# Fitting a nanobody to a helical surface with mixed chemistry

How do you cover a patch of nonpolar side chains when charged groups sit right beside them? Burying the first is usually favorable, while taking water from the second has a cost. That is the problem at this largely helical site on a carboxymuconolactone decarboxylase family protein from the Terrabacteria group. Every structure here, and every verdict on whether a mutation helps, harms or leaves binding alone, is computed rather than measured.

Here is the target: MDNQGVIIMALIQLSENGTTPFQKLLGYNKDIMLSWSNLSESLETDNQLSSDLKEEIRSMLAQNHGCAYCKAKGKPSGKFTDEKSMICLGFVDVYMKLGTEIPDYILQTLNDHLTEAEMSELIAFITFTTCQQYFGAIMKLEV

And here is the starting nanobody: DVQLVESGGGLVQPGGSLRLSCAASESISSSIFMAWYRQGPGEQRELVAVILAGGRINYADSVKGRFTISRDNAKNMVYLLMSNLRPEDTAVYYCNRNGLGPWGQGTQVTVSS

Co-folded model of the target and the binder:
Amino acid sequence: MDNQGVIIMALIQLSENGTTPFQKLLGYNKDIMLSWSNLSESLETDNQLSSDLKEEIRSMLAQNHGCAYCKAKGKPSGKFTDEKSMICLGFVDVYMKLGTEIPDYILQTLNDHLTEAEMSELIAFITFTTCQQYFGAIMKLEV
Amino acid sequence: DVQLVESGGGLVQPGGSLRLSCAASESISSSIFMAWYRQGPGEQRELVAVILAGGRINYADSVKGRFTISRDNAKNMVYLLMSNLRPEDTAVYYCNRNGLGPWGQGTQVTVSS
């Protein structure tokens, strides 16, 4: 799809390294692309938090961060009704509104519902996803 | 230690409507979520409706299309509009912030002919 002189899909031409358009933007430095992709995969798979919940979080963040490519991957489903999931999703909303200036009582509420391992994974996933979506947004990556 | 006071319950006929209110003693604008739960006699408290800080709403399957949760952050109020009420909706209804205690006394809803 990356084609000279016909379609502008991103701010810069896609490299020849990587399999997705996002990876190809990173692929001018193969070590960065591989490290980034490995971290993304580690964070996206089932672990302390289910992959389904993390996909919900990713799609919520994408609606807000201005990355058209990220947004095109899907919208939030709204199907989660269990209390732990609702606490995680509500925290994402607070994060999107307040950034890192989150009151201590909100962080304590999160910690009251999550183990330390779950909390570590949640916050790592949220902040890395923000990083990815900002990259895609700044690079003007489109479908 | 936010205090939550539920009101608006009562006796209603099947098919009727009620609007429950929840007054909070402190700001609810930065809560992770606000929610309505209900508890029938001898039953465990169950989640009925939730509104997240960002405004996203979820409902229990048993009430979808009949109940509407809303909130007014300026007034520190949460509402549950209940329509097309059924006898199985009979319960004490509780409002809560983030699913944490303490729980208030709740408001009784009774659906009976």

Numbering runs sequentially along each chain, without an antibody scheme. Each trial mutates the baseline, the best binder so far, and is compared with it.

## Trial 1: L to Y at position 52

We begin in CDR2 with L to Y at position 52, and the modelled interaction gets stronger. The starting nanobody cannot be placed reliably on the target, so we have no earlier contacts to compare. The new Y52 lies against the target's M86, L89, G90 and D93. Glycine leaves a shallow spot on a helix, and a broad ring may cover it better than leucine does. This becomes the baseline.

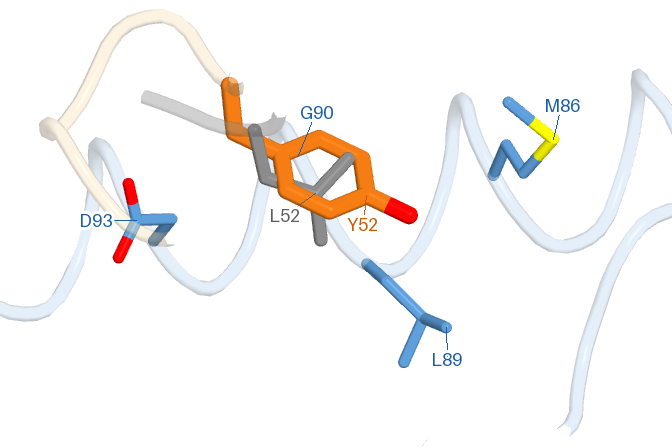
L to Y at position 52, with the old side chain gray, the new one orange, and target residues M86, L89, G90 and D93 blue. The close-ups each come from a single predicted structure, whose polar contacts are dashed; some don't hold up in repeat predictions, and the text doesn't count them.

## Trial 2: G to A at position 54

With G to A at position 54, predicted affinity is essentially unchanged. The glycine's backbone hydrogen bond to the target's D93 gives way to packing by alanine. Binder R56 also settles against D93, and binder Y37 gains a hydrogen bond to target E83. These changes may offset one another, and the baseline keeps its glycine.

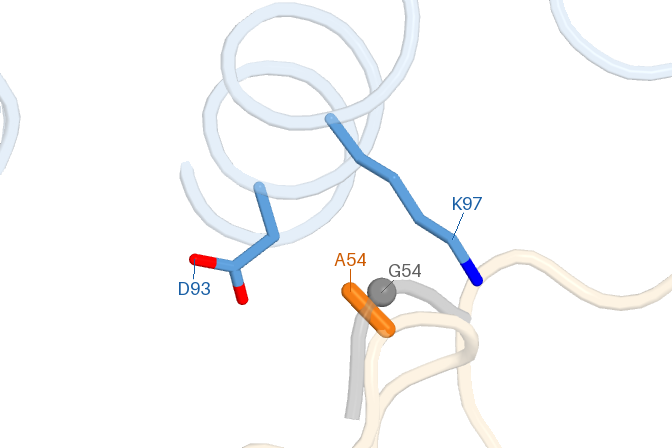
G to A at position 54, beside target D93 and K97.

## Trial 3: A to Y at position 35

In CDR1, A to Y at position 35 is expected to reduce affinity sharply. The alanine only grazes the target's M86, and with tyrosine no dependable binding arrangement emerges. Perhaps there is no room for a ring, since a light contact need not mean an empty pocket. We keep A35.

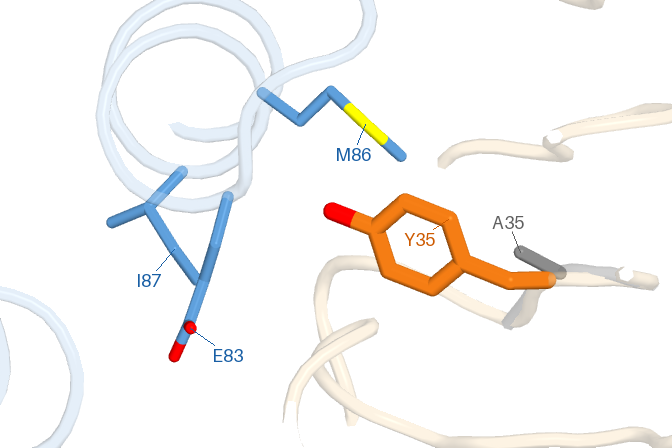
A to Y at position 35, overlaid on the baseline pose near target E83, M86 and I87.

## Trial 4: I to Y at position 32

Next comes I to Y at position 32, which leaves the modelled interaction about as strong as before. Isoleucine nestles among the target's I87, G90, I106 and T109. With tyrosine the nanobody shifts, and the ring meets target E56, M60 and L89. Y32 also hydrogen-bonds to E56 and, through its backbone, to target D93. Quite different contacts thus give a similar result, and the baseline stands.

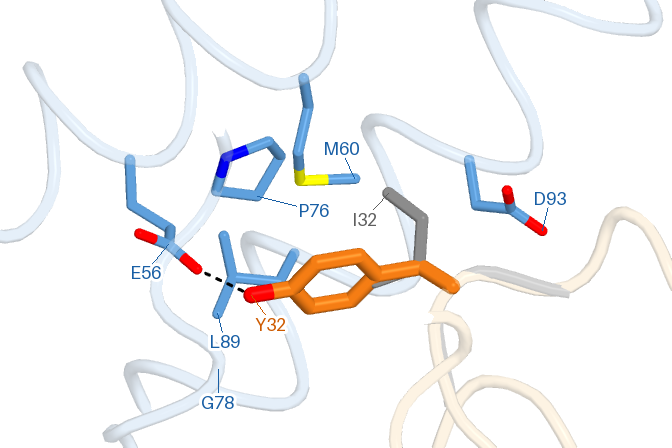
I to Y at position 32, with the old binder overlaid on the new pose, near target E56, M60, L89 and D93.

## Trial 5: I to Y at position 32 and G to N at position 54

Pair I to Y at position 32 with G to N at position 54, and predicted affinity again holds level. The binder shifts here too, taking Y32 from the isoleucine's partners to a patch that includes target E56, M60 and P76. N54 bonds to the backbone of target S77, replacing the glycine's bond to D93. Binder E26 gains a salt bridge with target K97, while binder L47 loses touch with target T81. The new polar contacts bring no net benefit, and neither mutation is kept.

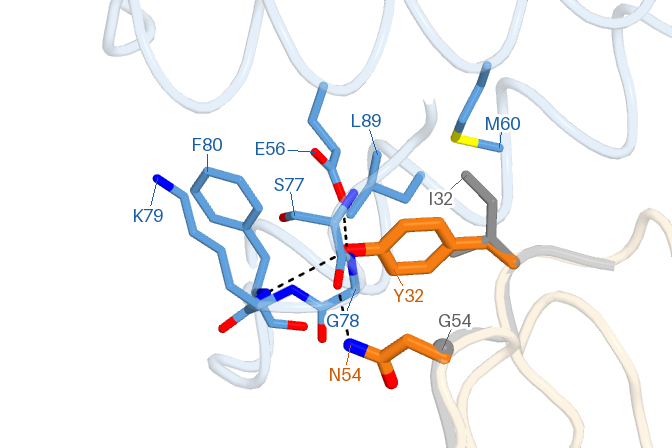
I to Y at position 32 and G to N at position 54, with the old binder overlaid on the new pose, near target E56, M60, S77 and G78.

## Trial 6: S to L at position 29 and A to G at position 53

Now we combine S to L at position 29 with A to G at position 53, and the modelled interaction gets much stronger. The contacts do little to explain it. Position 29 has no stable partner before or after, and position 53 just brushes target D93 and V94 either way. Elsewhere, binder N98 gains packing against target T109. A change in loop shape is conceivable, but we cannot credit either mutation separately. Both enter the baseline.

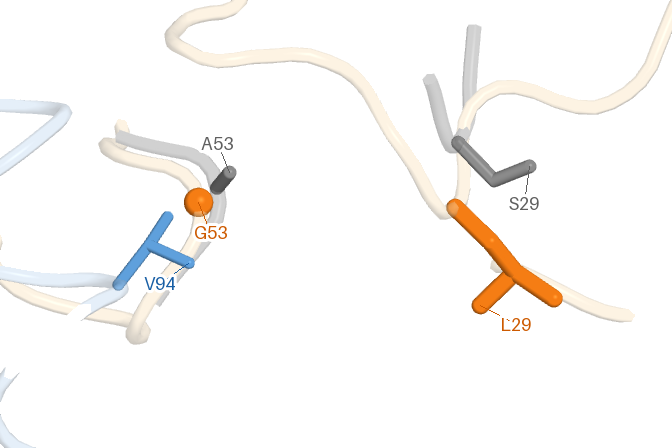
A to G at position 53 and S to L at position 29, shown with target V94.

## Trial 7: G to L at position 53 and L to T at position 100

Together, G to L at position 53 and L to T at position 100 are expected to reduce affinity. L53 reaches the target's V94 and I106, where glycine made little contact. In CDR3, however, leucine's packing against target H113 dwindles to a light touch by threonine, and binder R97 loses its hydrogen bond to target Y105. Those losses may outweigh the gain, or the loop may need glycine at 53. Both mutations are dropped.

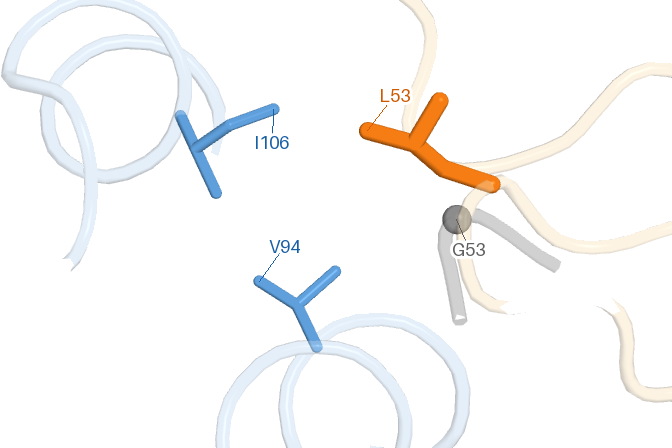
G to L at position 53, with target V94 and I106.

## Trial 8: F to Y at position 33 and R to P at position 97

When F to Y at position 33 accompanies R to P at position 97, the modelled interaction weakens. Either ring at 33 rests on target M86 and I87. Arginine, though, packs against and hydrogen-bonds to target Y105, whereas proline makes no lasting contact. Neighboring N98 also loses its backbone bond to target H113. Proline may distort CDR3, although the added hydroxyl at 33 could contribute. The baseline is unchanged.

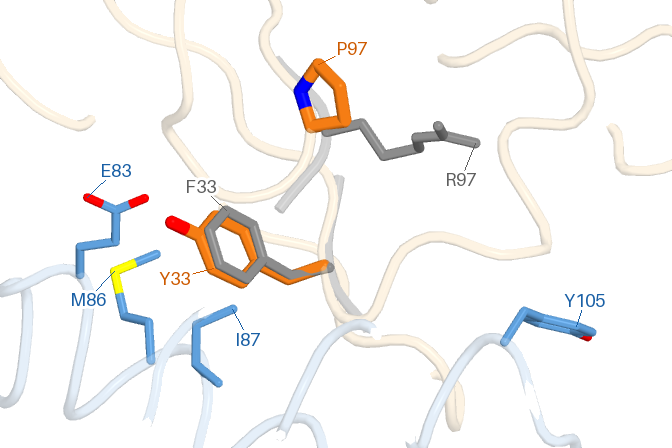
F to Y at position 33 and R to P at position 97, with target E83, M86, I87 and Y105.

## Trial 9: Y to P at position 52 and N to F at position 98

With Y to P at position 52 and N to F at position 98, predicted affinity falls steeply. In the baseline, Y52 covers target M86, G90 and D93, while N98 touches target T109 and bonds through its backbone to H113. The variant has no trustworthy placement. Losing the ring at 52 is a plausible cause, as is crowding at 98, and neither mutation goes forward.

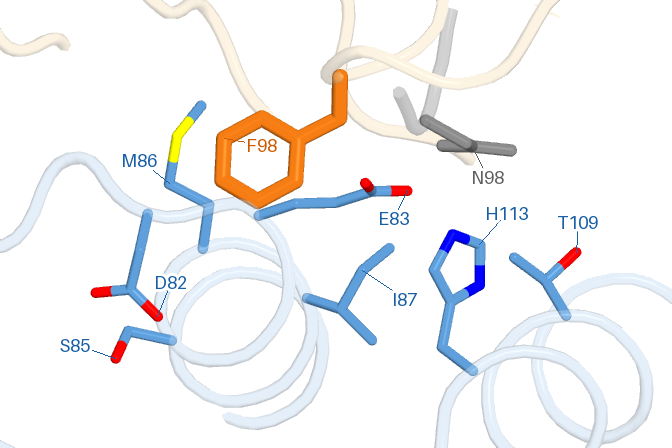
N to F at position 98, overlaid on the baseline pose near target E83, I87, T109 and H113.

## Trial 10: S to W at position 30 and I to Y at position 32

Back in CDR1, S to W at position 30 plus I to Y at position 32 makes the modelled interaction far weaker. S30 ordinarily sits against target Y105 and I106, next to the patch that I32 occupies. With both enlarged, the binder's position becomes uncertain. Tyrosine at 32 is tolerated on an earlier baseline, so suspicion falls on the tryptophan, the combined bulk or the changed background. We keep S30 and I32.

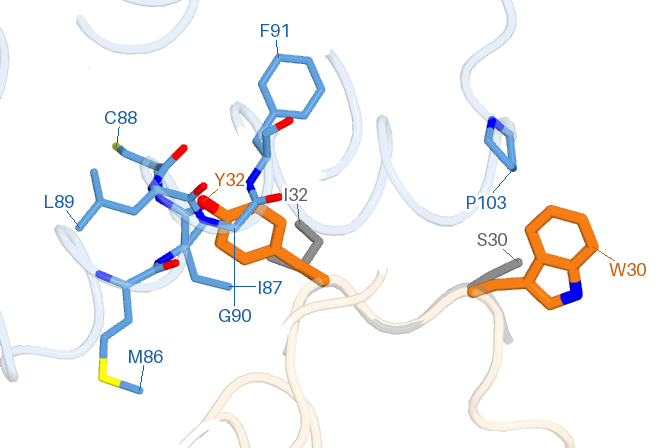
S to W at position 30 and I to Y at position 32, overlaid on the baseline pose near target I87, G90, F91 and P103.

## Trial 11: S to N at position 31 and G to A at position 54

S to N at position 31, together with G to A at position 54, is expected to reduce affinity greatly. Beforehand, S31 skims target I106 and the G54 backbone bonds to target D93. Afterward, no convincing complex is found. Alanine alone is neutral in trial 2, which points toward asparagine, but the adjacent position 53 has since changed, so the cause remains open. Neither mutation is retained.

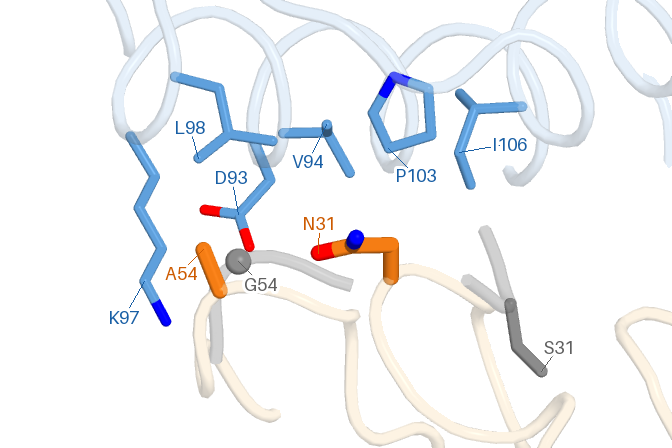
S to N at position 31 and G to A at position 54, overlaid on the baseline pose near target D93, V94, K97 and I106.

## Trial 12: Y to F at position 52 and L to D at position 100

Take Y to F at position 52 with L to D at position 100, and the modelled interaction strengthens. F52 keeps the ring on target M86, G90 and D93 and adds L89, which tyrosine does not pack against in this baseline. D100 replaces packing on target H113 with a hydrogen bond, despite sitting near the like charge of target E83. Binder I32 now reaches target L110, while R97 loses its bond to target Y105. Closer nonpolar packing, the new hydrogen bond or both may be responsible. The pair joins the baseline.

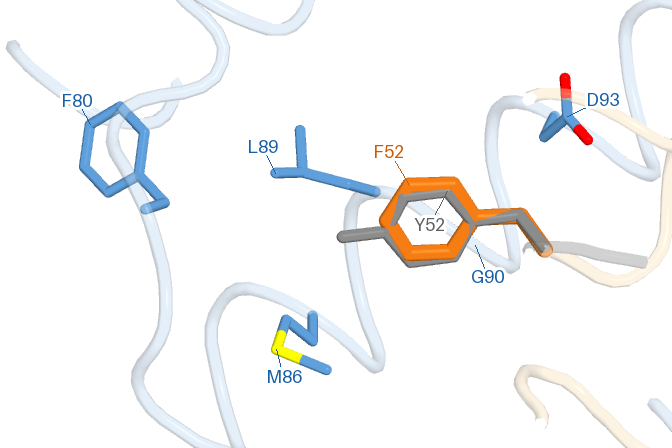
Y to F at position 52, among target F80, M86, L89, G90 and D93.

## Trial 13: F to L at position 52

F to L at position 52 restores the starting residue and lowers predicted affinity. Leucine still meets target L89, G90 and D93 but no longer reaches M86, and a new contact between binder N58 and target G78 apparently cannot compensate. As in trial 1, an isolated mutation favors a ring over leucine, probably because the ring spans more of the helix. F52 stays.

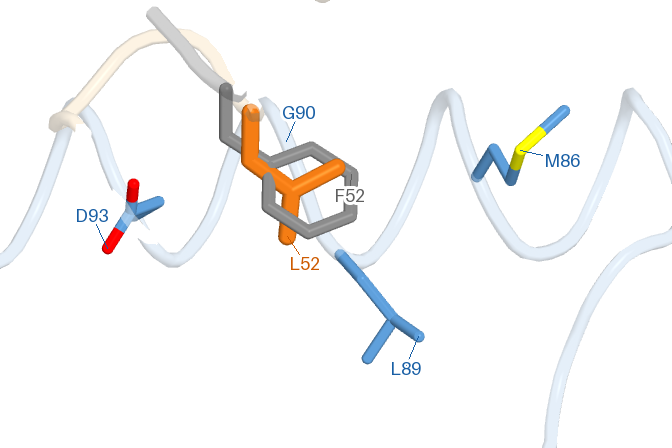
F to L at position 52, with target M86, L89, G90 and D93.

## Trial 14: L to Y at position 29 and G to A at position 55

After L to Y at position 29 and G to A at position 55, the modelled interaction gets weaker. In this baseline L29 lightly touches target Y105 and I106, whereas tyrosine finds no consistent partner. Position 55 keeps its backbone bond to target D93. Such small differences leave the result unexplained, and both mutations are set aside.

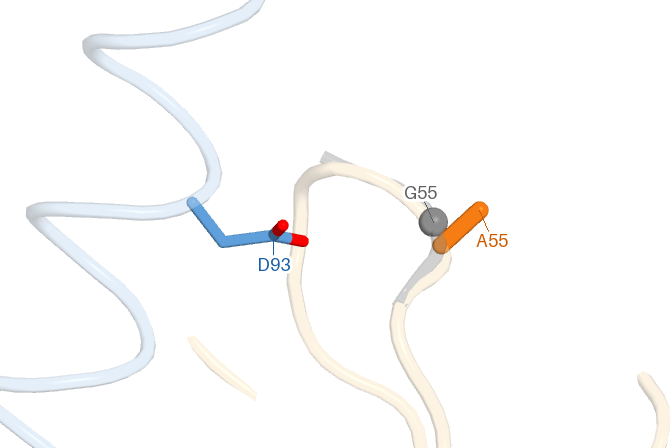
G to A at position 55, beside target D93.

## Trial 15: F to E at position 33

F to E at position 33 brings a large drop in expected affinity. Phenylalanine covers the target's M86 and I87, and with glutamate the binder cannot be positioned reliably. A carboxylate probably suits those nonpolar side chains poorly, and the target's nearby E83 may repel it. We retain F33.

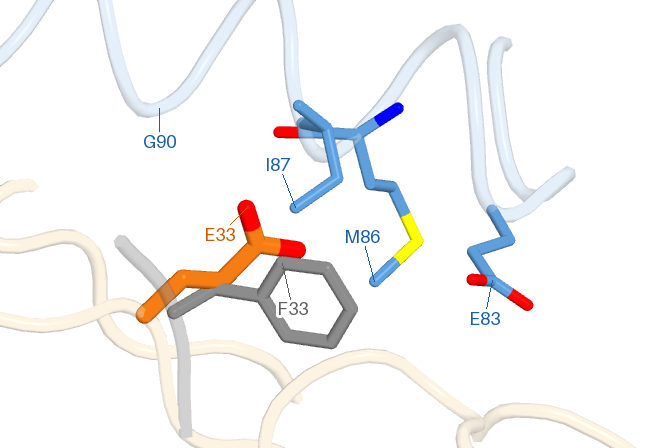
F to E at position 33, overlaid on the baseline pose near target E83, M86, I87 and G90.

## What this target asks of a binder

The best design comes from trial 12 and is predicted to bind far better than the start. It carries S to L at position 29, L to F at position 52, A to G at position 53 and L to D at position 100.

Its sequence is: DVQLVESGGGLVQPGGSLRLSCAASESILSSIFMAWYRQGPGEQRELVAVIFGGGRINYADSVKGRFTISRDNAKNMVYLLMSNLRPEDTAVYYCNRNGDGPWGQGTQVTVSS

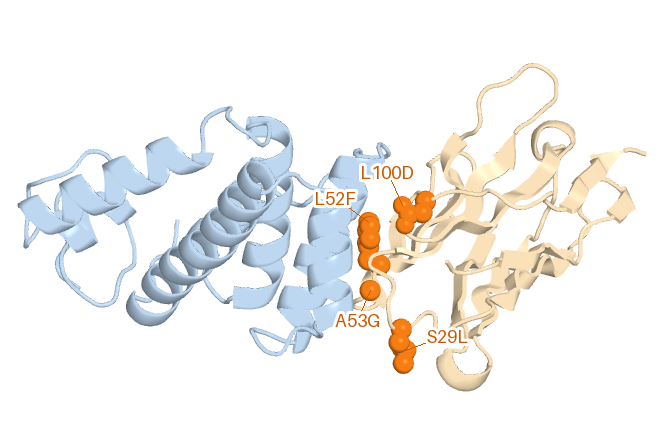
The whole final complex, with the target pale blue, the binder pale orange, and side chains that differ from the start as orange spheres.

The predictions favor a nonpolar center, with an aromatic ring at binder position 52 across target M86, L89 and G90, phenylalanine at 33 on M86 and I87, and isoleucine at 32 reaching I87, I106 and L110. Binder L47 and V50 help cover M86. The polar partners lie around that center: the backbone of binder G54, G55 and R56 bonds to target D93, and D100 bonds to target H113. L29 and G53 are favored as a pair, while the support for D100 comes only alongside F52.

The predictions argue against a negative charge at 33, a large ring at 35 and leucine at 52. More tentatively, because those mutations come in pairs, they discourage proline at 52 or 97 and larger side chains at 30, 31, 53 or 55. Overall, they favor covering the target's nonpolar patch with well-fitted side chains and meeting its D93 with the backbone of a glycine-rich loop.